The target is a STAS/SEC14 domain-containing protein from Ferrovibrio, possibly a single domain of the full protein.

Target sequence: MSDVVAETQRFRQGDRIDFVDIRVRDGLLIIEIAGAPDTAKVLDGMRAGYEAGWILTDMPTLVDVSGFQGKIDWAAIKRVSELAAWGGKAQPSRVAYISPDYFFSFVIKAVSILFPRALHRMFSDRRAALVWLQAPQPH

The starting design was a 63-residue minibinder with two helices joined by a loop.

Starting sequence: MESRRERRERRRRELEREFEALNAQADEAFDEARRNGGFTPEVQRYLDELSRLYERLIELLNQ

The site centred on the target's helical stretch from Tyr102 to Leu114, which presents the rings of Phe103 and Phe106, then Lys109, Ala110 and Ile113. Trp74 and Lys78 lay on another helix, and Gln69, Lys71 and Asp101 in loops. Below, residues numbered up to 63 are the binder's, and all higher numbers are the target's. Every structure and binding effect described here was computed rather than measured.

## Round 1

The first swaps were Asn23→Met/Phe30→Gln/Leu57→Gly. On helix 1, Asn23 had grazed the target's Phe106 and Lys109, and Phe30 had rested against Lys109. On helix 2, Leu57 had met Phe103. The variant was predicted to bind far more weakly than the start and had no reliable pose. Removing two large nonpolar side chains and putting glycine in a helix were plausible causes.

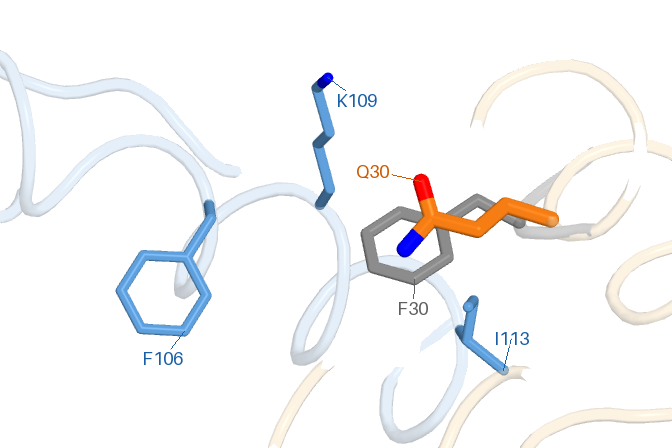
Phe30→Gln laid onto the earlier pose near Phe106, Lys109 and Ile113, with the old side chain gray, the new one orange and target residues blue. Only one of the repeated predictions is pictured each time, with dashes for its possible hydrogen bonds; the text follows the consensus of the predictions, so the two can differ.

## Round 2

Gln44→Glu/Leu50→His changed helix 2, where Gln44 had brushed the target's Trp74 and Leu50 had lain against Phe106. Computed binding went up, and this became the running best. Glu44 formed a salt bridge with Lys78, while His50 kept the Phe106 contact and hydrogen-bonded to the backbone of Phe103. Elsewhere, Leu15 reached Phe103 and Arg12 paired with Asp101, though Ser51 lost its bond to Trp74. Either swap could have helped by adding a polar anchor beside the nonpolar contacts.

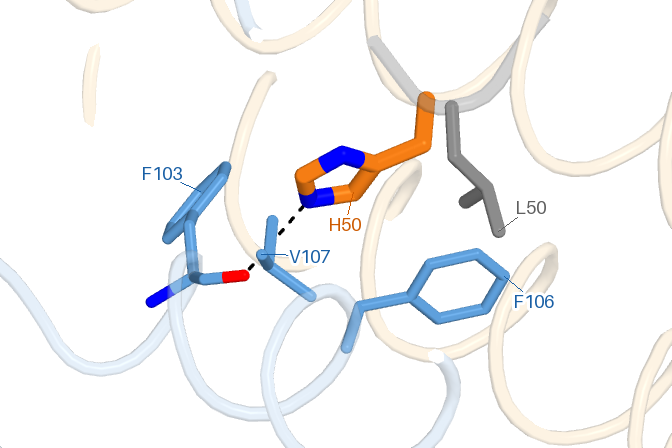
Leu50→His beside target Phe103, Phe106 and Val107.

## Round 3

Next came Ser3→Thr/Tyr54→Ala/Leu57→Tyr. Ser3, near the N-terminus, had no lasting partner; Tyr54 had contacted the target's Phe103 and Phe104, and Leu57 its Asp101 and Phe103. The variant scored below the running best. Tyr57 kept leucine's partners, but Ala54 no longer reached the target, and Leu15 and Glu16 left Phe103. Thinner cover over that ring probably contributed.

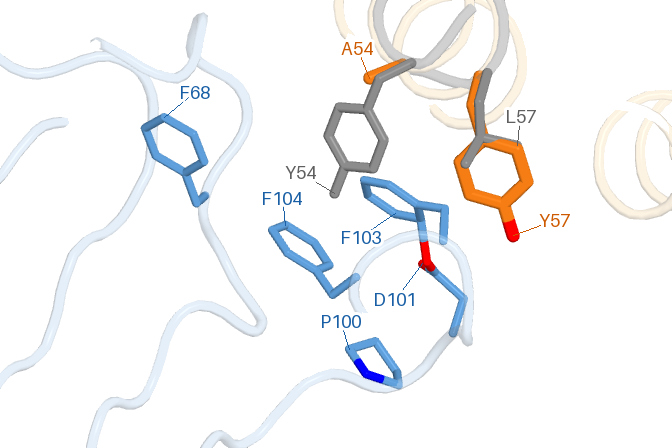
Leu57→Tyr and Tyr54→Ala near target Asp101, Phe103 and Phe104.

## Round 4

Leu47→Trp/Glu55→Trp put two bulky rings on helix 2. Leu47 had sat against the target's Trp74 and Phe106, and Glu55 had formed a salt bridge with Lys71. Computed binding went down sharply, and the binder could not be placed with confidence. Crowding at position 47, the lost charge pair, or both may have been responsible.

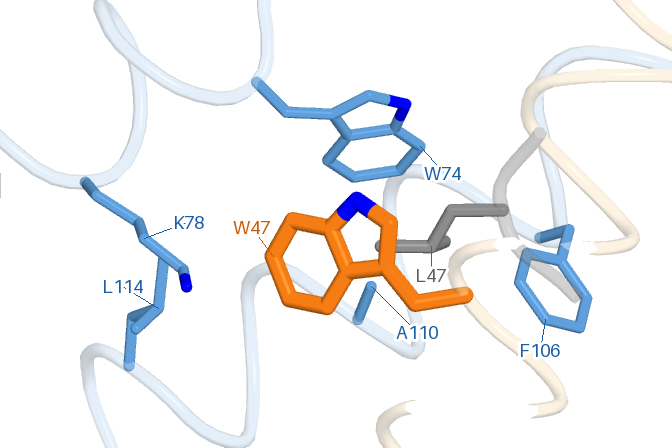
Leu47→Trp among target Trp74, Phe106, Ala110 and Leu114.

## Round 5

Phe30→Glu/Glu55→Trp/Ile58→Trp altered both helices. Phe30 had spanned the target's Phe106, Lys109, Ala110 and Ile113, Glu55 had paired with Lys71, and Ile58 had leaned on Gln69. The swaps were predicted to destabilize the complex greatly, and no dependable pose emerged. Burying a carboxylate on a largely nonpolar patch was likely costly, though the tryptophans could also have mattered.

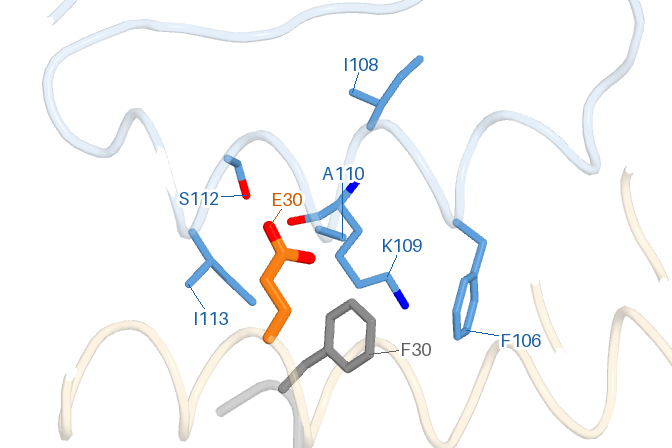
Phe30→Glu laid onto the earlier pose near target Phe106, Lys109, Ala110 and Ile113.

## Round 6

Before Glu20→Met/Glu44→Ile/Leu47→Phe, Glu20 on helix 1 had hydrogen-bonded to the target's Tyr102, Glu44 had paired with Lys78, and Leu47 had touched Trp74 and Phe106. The variant scored far below the running best. Neither Met20 nor Ile44 held a contact, and Phe47 met Trp74 and Ala110, leaving Phe106. The nonpolar replacements apparently offered nothing in exchange for the polar links.

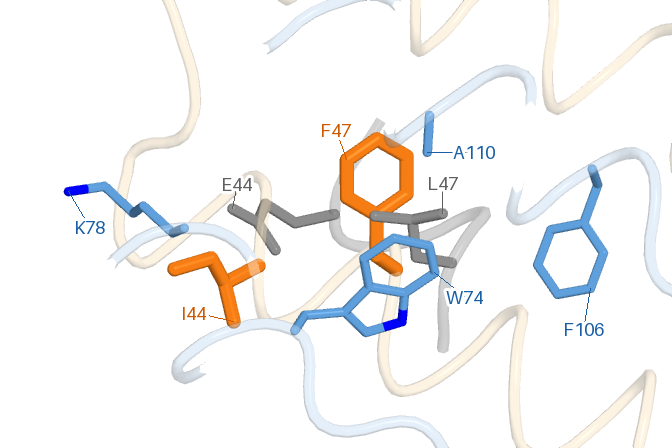
Leu47→Phe and Glu44→Ile near target Trp74, Lys78, Phe106 and Ala110.

## Round 7

The swaps were Arg34→Lys/Leu53→Arg. Arg34, late in helix 1, had skimmed the target's Lys109, Ser112 and Ile113, and Leu53 on helix 2 had contacted Phe103. Predicted binding weakened greatly. Lys34 settled against Ser112, Ile113 and Pro116, but Arg53 found no stable partner, Leu15 and Glu16 left Phe103, and Phe19 left Phe106. Gains at the edge seemingly could not offset losses at the aromatic centre.

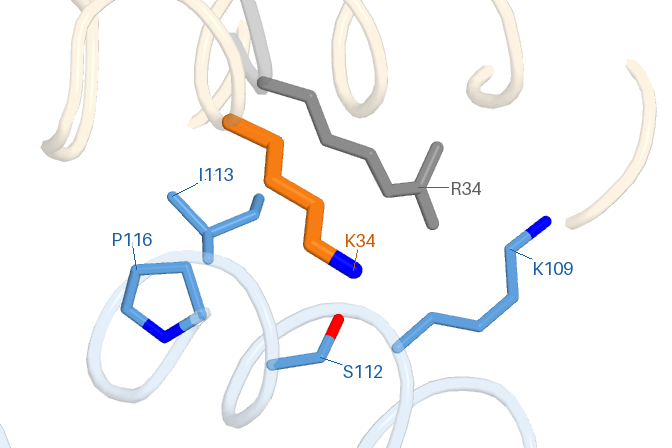
Arg34→Lys beside target Lys109, Ser112, Ile113 and Pro116.

## Round 8

Leu47→Phe/Tyr54→Phe enlarged the residue facing the target's Trp74 and Phe106 and took the hydroxyl from the one facing Phe103 and Phe104. The variant was predicted to bind much more weakly, and its placement was uncertain. Together with rounds 4 and 6, this suggested that an aromatic ring fitted poorly at position 47, although none was tested alone.

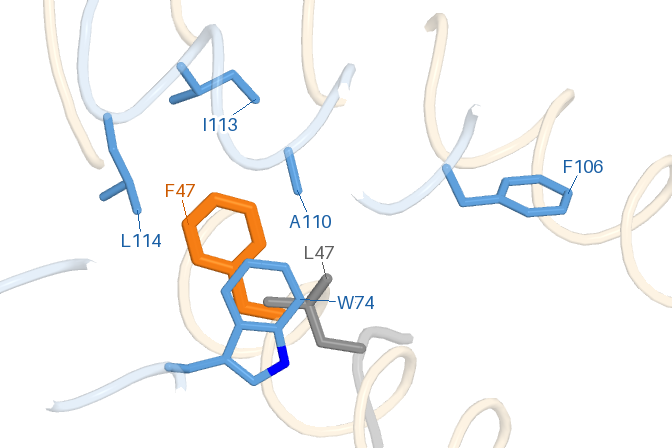
Leu47→Phe among target Trp74, Phe106, Ala110 and Ile113.

## Round 9

In Leu22→Val/Ala33→Glu/Asn62→Ser, the helix 1 residues Leu22 and Ala33 had touched the target's Phe106 and Ile113 respectively, and Asn62, at the end of helix 2, had hydrogen-bonded to Gln69. Computed binding fell steeply. There was no trustworthy pose to inspect, but a charge beside nonpolar Ile113 and valine's low helix propensity were possible liabilities.

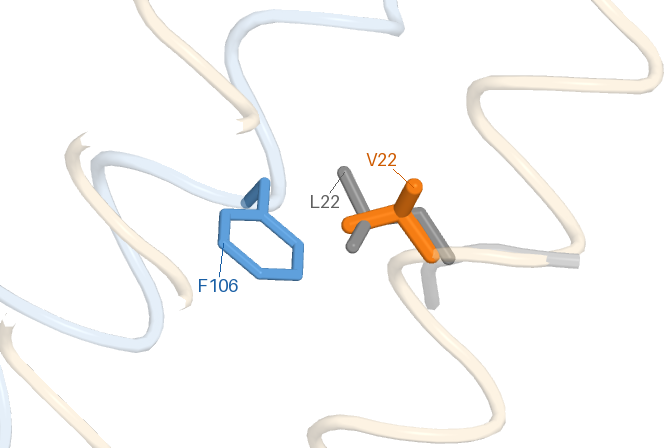
Leu22→Val laid onto the earlier pose beside target Phe106.

## Round 10

Asn23→Asp/Leu61→Lys/Asn62→Arg introduced three charged residues. Asn23 had hydrogen-bonded to the target's Lys109 and Asn62 to Gln69, while Leu61, late in helix 2, had no regular partner. The variant was predicted to bind more tightly and became the running best, keeping the round 2 swaps. Asp23 formed a salt bridge with Lys109 and lay against Phe106. Lys61 paired with Asp101 in place of Arg12, Tyr54 gained a hydrogen bond to Asp101, and Arg62 only grazed Gln69. Matching the target's charges was the likely benefit, though no single swap could be credited.

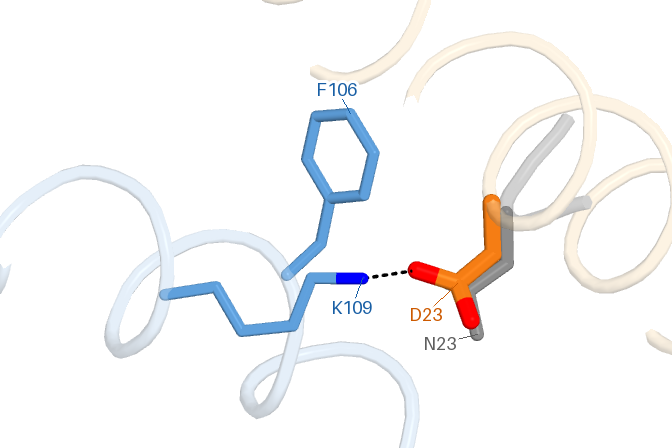
Asn23→Asp beside target Phe106 and Lys109.

## Round 11

Glu16→Asp/Ser51→Asp/Tyr54→Ala followed. Glu16 on helix 1 had contacted the target's Phe103, Ser51 had brushed Trp74, and Tyr54 had engaged Asp101, Phe103 and Phe104. The variant scored far below the new running best. Asp51 reached Lys71, but Asp16 lost contact, Ala54 only skimmed Tyr102, and Leu15 and Phe19 left Phe103 and Phe106 respectively. As in round 3, alanine seemed too small to do tyrosine's job.

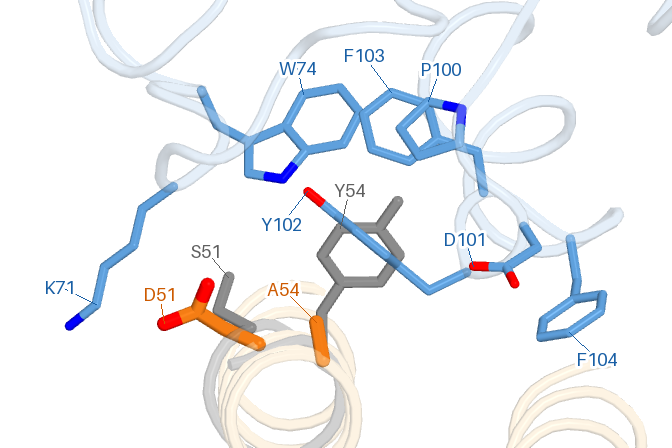
Tyr54→Ala and Ser51→Asp near target Lys71, Trp74, Asp101, Phe103 and Phe104.

## Round 12

Ala21→Glu/Leu57→Tyr changed a helix 1 position outside the interface and the leucine against the target's Asp101 and Phe103. Computed binding went down. Glu21 stayed unengaged and Tyr57 kept the same partners, but the Tyr54–Asp101 and Glu20–Tyr102 hydrogen bonds disappeared. The larger ring may have disturbed neighbouring contacts.

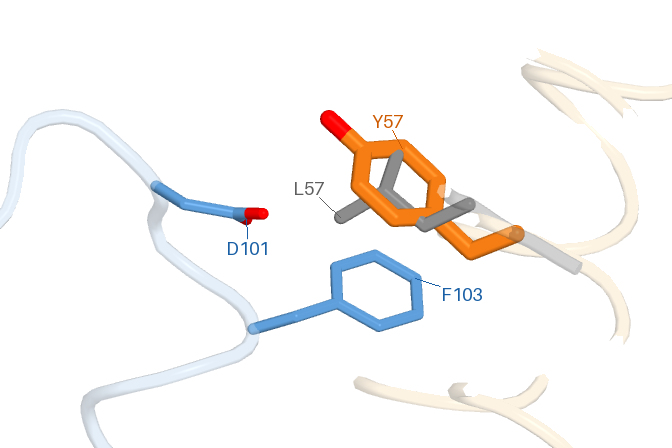
Leu57→Tyr beside target Asp101 and Phe103.

## Round 13

Leu47→Ile/Leu57→Tyr/Ile58→Leu ran along helix 2. Leu47 had met the target's Trp74 and Phe106, Leu57 its Asp101 and Phe103, and Ile58 its Gln69. The swaps were predicted to weaken binding. Tyr57 added a hydrogen bond to Asp101, but Ile47 exchanged Phe106 for Ala110 and Leu58 made only glancing contacts. Asp23 and Ala26 also left Phe106, so uncovering that ring may have outweighed the new bond.

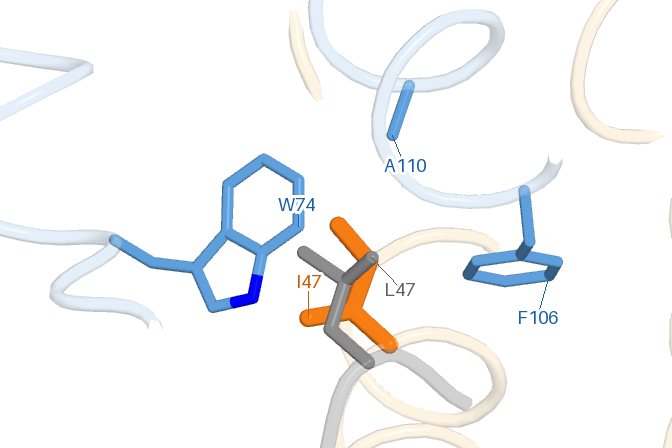
Leu47→Ile near target Trp74, Phe106 and Ala110.

## Round 14

Leu22→Tyr/Leu57→Thr replaced one leucine on the target's Phe106 and another on Asp101 and Phe103. Computed binding was about level, and the running best was retained. Tyr22 still met Phe106, and Thr57 kept Phe103. Arg34 gained a hydrogen bond to Ser112 and Tyr46 reached Phe106, while the Glu44–Lys78 salt bridge was lost. Gains and losses may have cancelled.

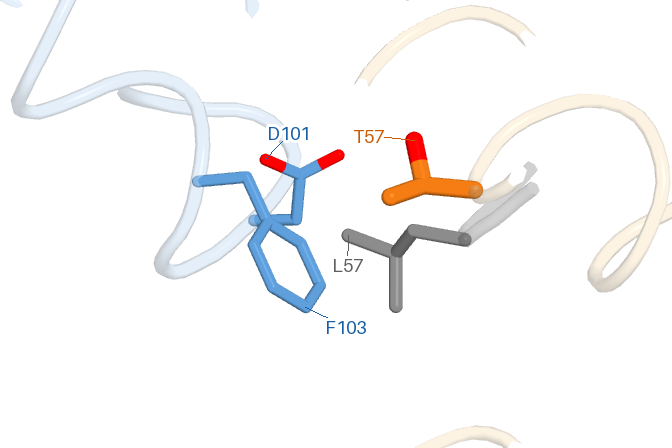
Leu57→Thr beside target Asp101 and Phe103.

## Round 15

All three residues replaced in Glu16→Asp/Leu53→Ile/Leu57→Tyr had touched the target's Phe103, and Leu57 had also met Asp101. The variant was predicted to bind more weakly. Ile53 and Tyr57 stayed on Phe103, which the shorter Asp16 scarcely reached. Tyr57 hydrogen-bonded to Asp101 while Tyr54 let go of it, so the new bond probably brought no net gain.

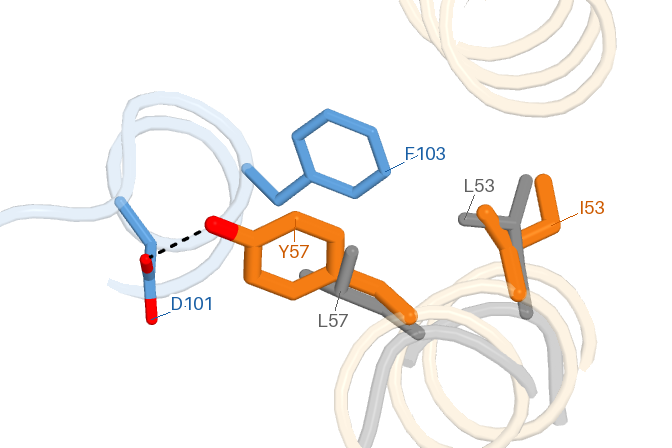
Leu57→Tyr and Leu53→Ile near target Asp101 and Phe103.

## Round 16

The swaps were Arg12→Leu/Leu22→Val/Ser51→Asp. Arg12 on helix 1 had lightly touched the target's Asp101 and Phe103, Leu22 had rested on Phe106, and Ser51 had grazed Trp74. The variant scored below the running best. Val22 kept Phe106 and Asp51 hydrogen-bonded to Trp74, but Leu12 had no partner, Leu15 left Phe103, and Phe19 left Tyr102 and Phe106. A looser fit of helix 1 was the likely cost.

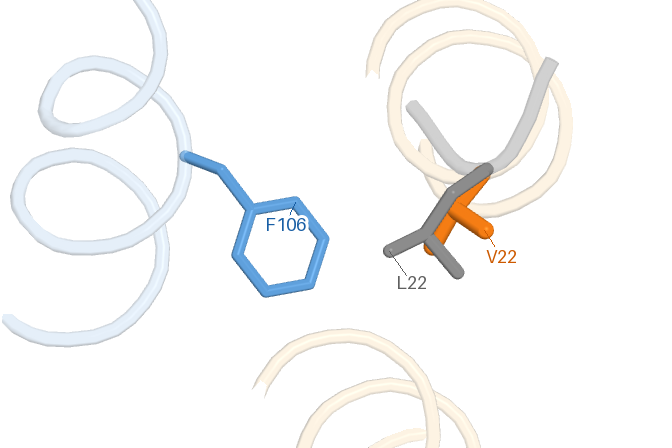
Leu22→Val beside target Phe106.

## Round 17

Leu57→Tyr/Ile58→Leu changed adjacent residues, the first facing the target's Asp101 and Phe103 and the second Gln69. The pair was predicted to destabilize the complex. Tyr57 kept its neighbours and Glu55 paired with Lys71, but Leu58 hardly reached Gln69, Leu53 left Phe103, and Tyr54 lost Asp101. Extra bulk at position 57 may again have unsettled other contacts.

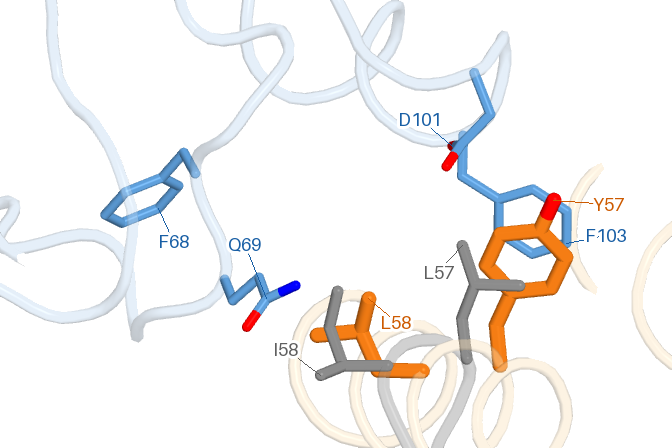
Leu57→Tyr and Ile58→Leu near target Gln69, Asp101 and Phe103.

## Round 18

In Arg56→Glu/Ile58→Leu, both on helix 2, Arg56 had no persistent contact and Ile58 had leaned on the target's Gln69. Computed binding went down. Glu56 stayed free and Leu58 kept Gln69, so the local contacts did not explain the result. Leu15 left Phe103, and the Glu20–Tyr102 and Tyr54–Asp101 hydrogen bonds were lost, suggesting an indirect effect.

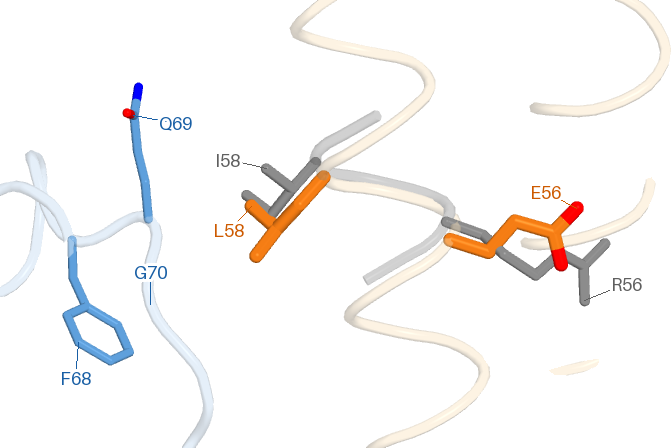
Ile58→Leu and Arg56→Glu with target Phe68, Gln69 and Gly70.

## Round 19

Tyr46→Phe/His50→Asn altered successive turns of helix 2. Tyr46 had brushed the target's Phe106, while His50 had lain against it and bonded to the Phe103 backbone. The variant was predicted to bind far more weakly. Both new residues kept their Phe106 contacts, but the backbone bond vanished, Leu15 left Phe103, and Phe19 left Tyr102 and Phe106. Histidine may have helped seat the binder, though the missing Tyr46 hydroxyl could also have mattered.

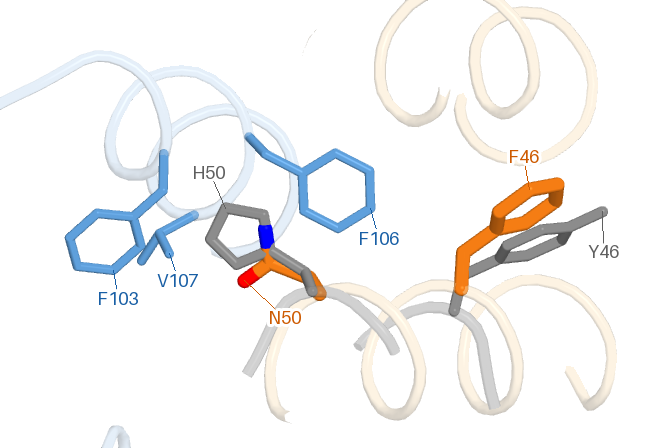
His50→Asn and Tyr46→Phe near target Phe103, Phe106 and Val107.

## The final design

The round 10 design was the best overall, carrying Asn23→Asp/Gln44→Glu/Leu50→His/Leu61→Lys/Asn62→Arg. It was predicted to bind far more tightly than the start, with a confidently modelled interface.

Final sequence: MESRRERRERRRRELEREFEALDAQADEAFDEARRNGGFTPEVERYLDEHSRLYERLIELKRQ

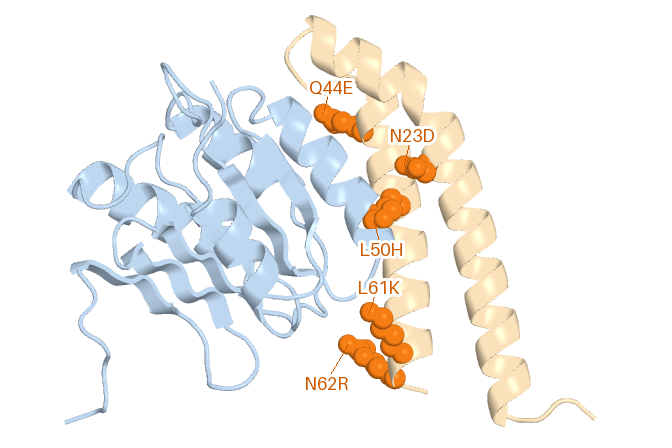
The whole final complex, with the target pale blue, the binder pale orange and side chains that differ from the start as orange spheres.

The predictions favor close, largely nonpolar cover over the target's Phe103 and Phe106. Binder Leu15, Leu53, Tyr54 and Leu57 surrounded the first ring, Leu22, Ala26, Phe30 and Leu47 the second, and Phe19 touched both. Phe39 in the loop, never swapped, spanned Trp74, Ala110, Ile113 and Leu114. Histidine at position 50 combined ring contact with a hydrogen bond to the target's backbone.

Around that core, they favor complementary charges: acids at binder positions 23 and 27 for Lys109, an acid at 44 for Lys78, and lysine at 61 for Asp101, supported by hydrogen bonds from Tyr54 to Asp101 and Glu20 to Tyr102.

Because swaps always came in groups, what to avoid remains an inference. The predictions disfavored designs with an aromatic residue or isoleucine at 47, alanine at 54, asparagine at 50, tyrosine or glycine at 57, leucine at 58, or a charge at 30, 33 or 53. They favor adding polar links while keeping the target's aromatic centre covered.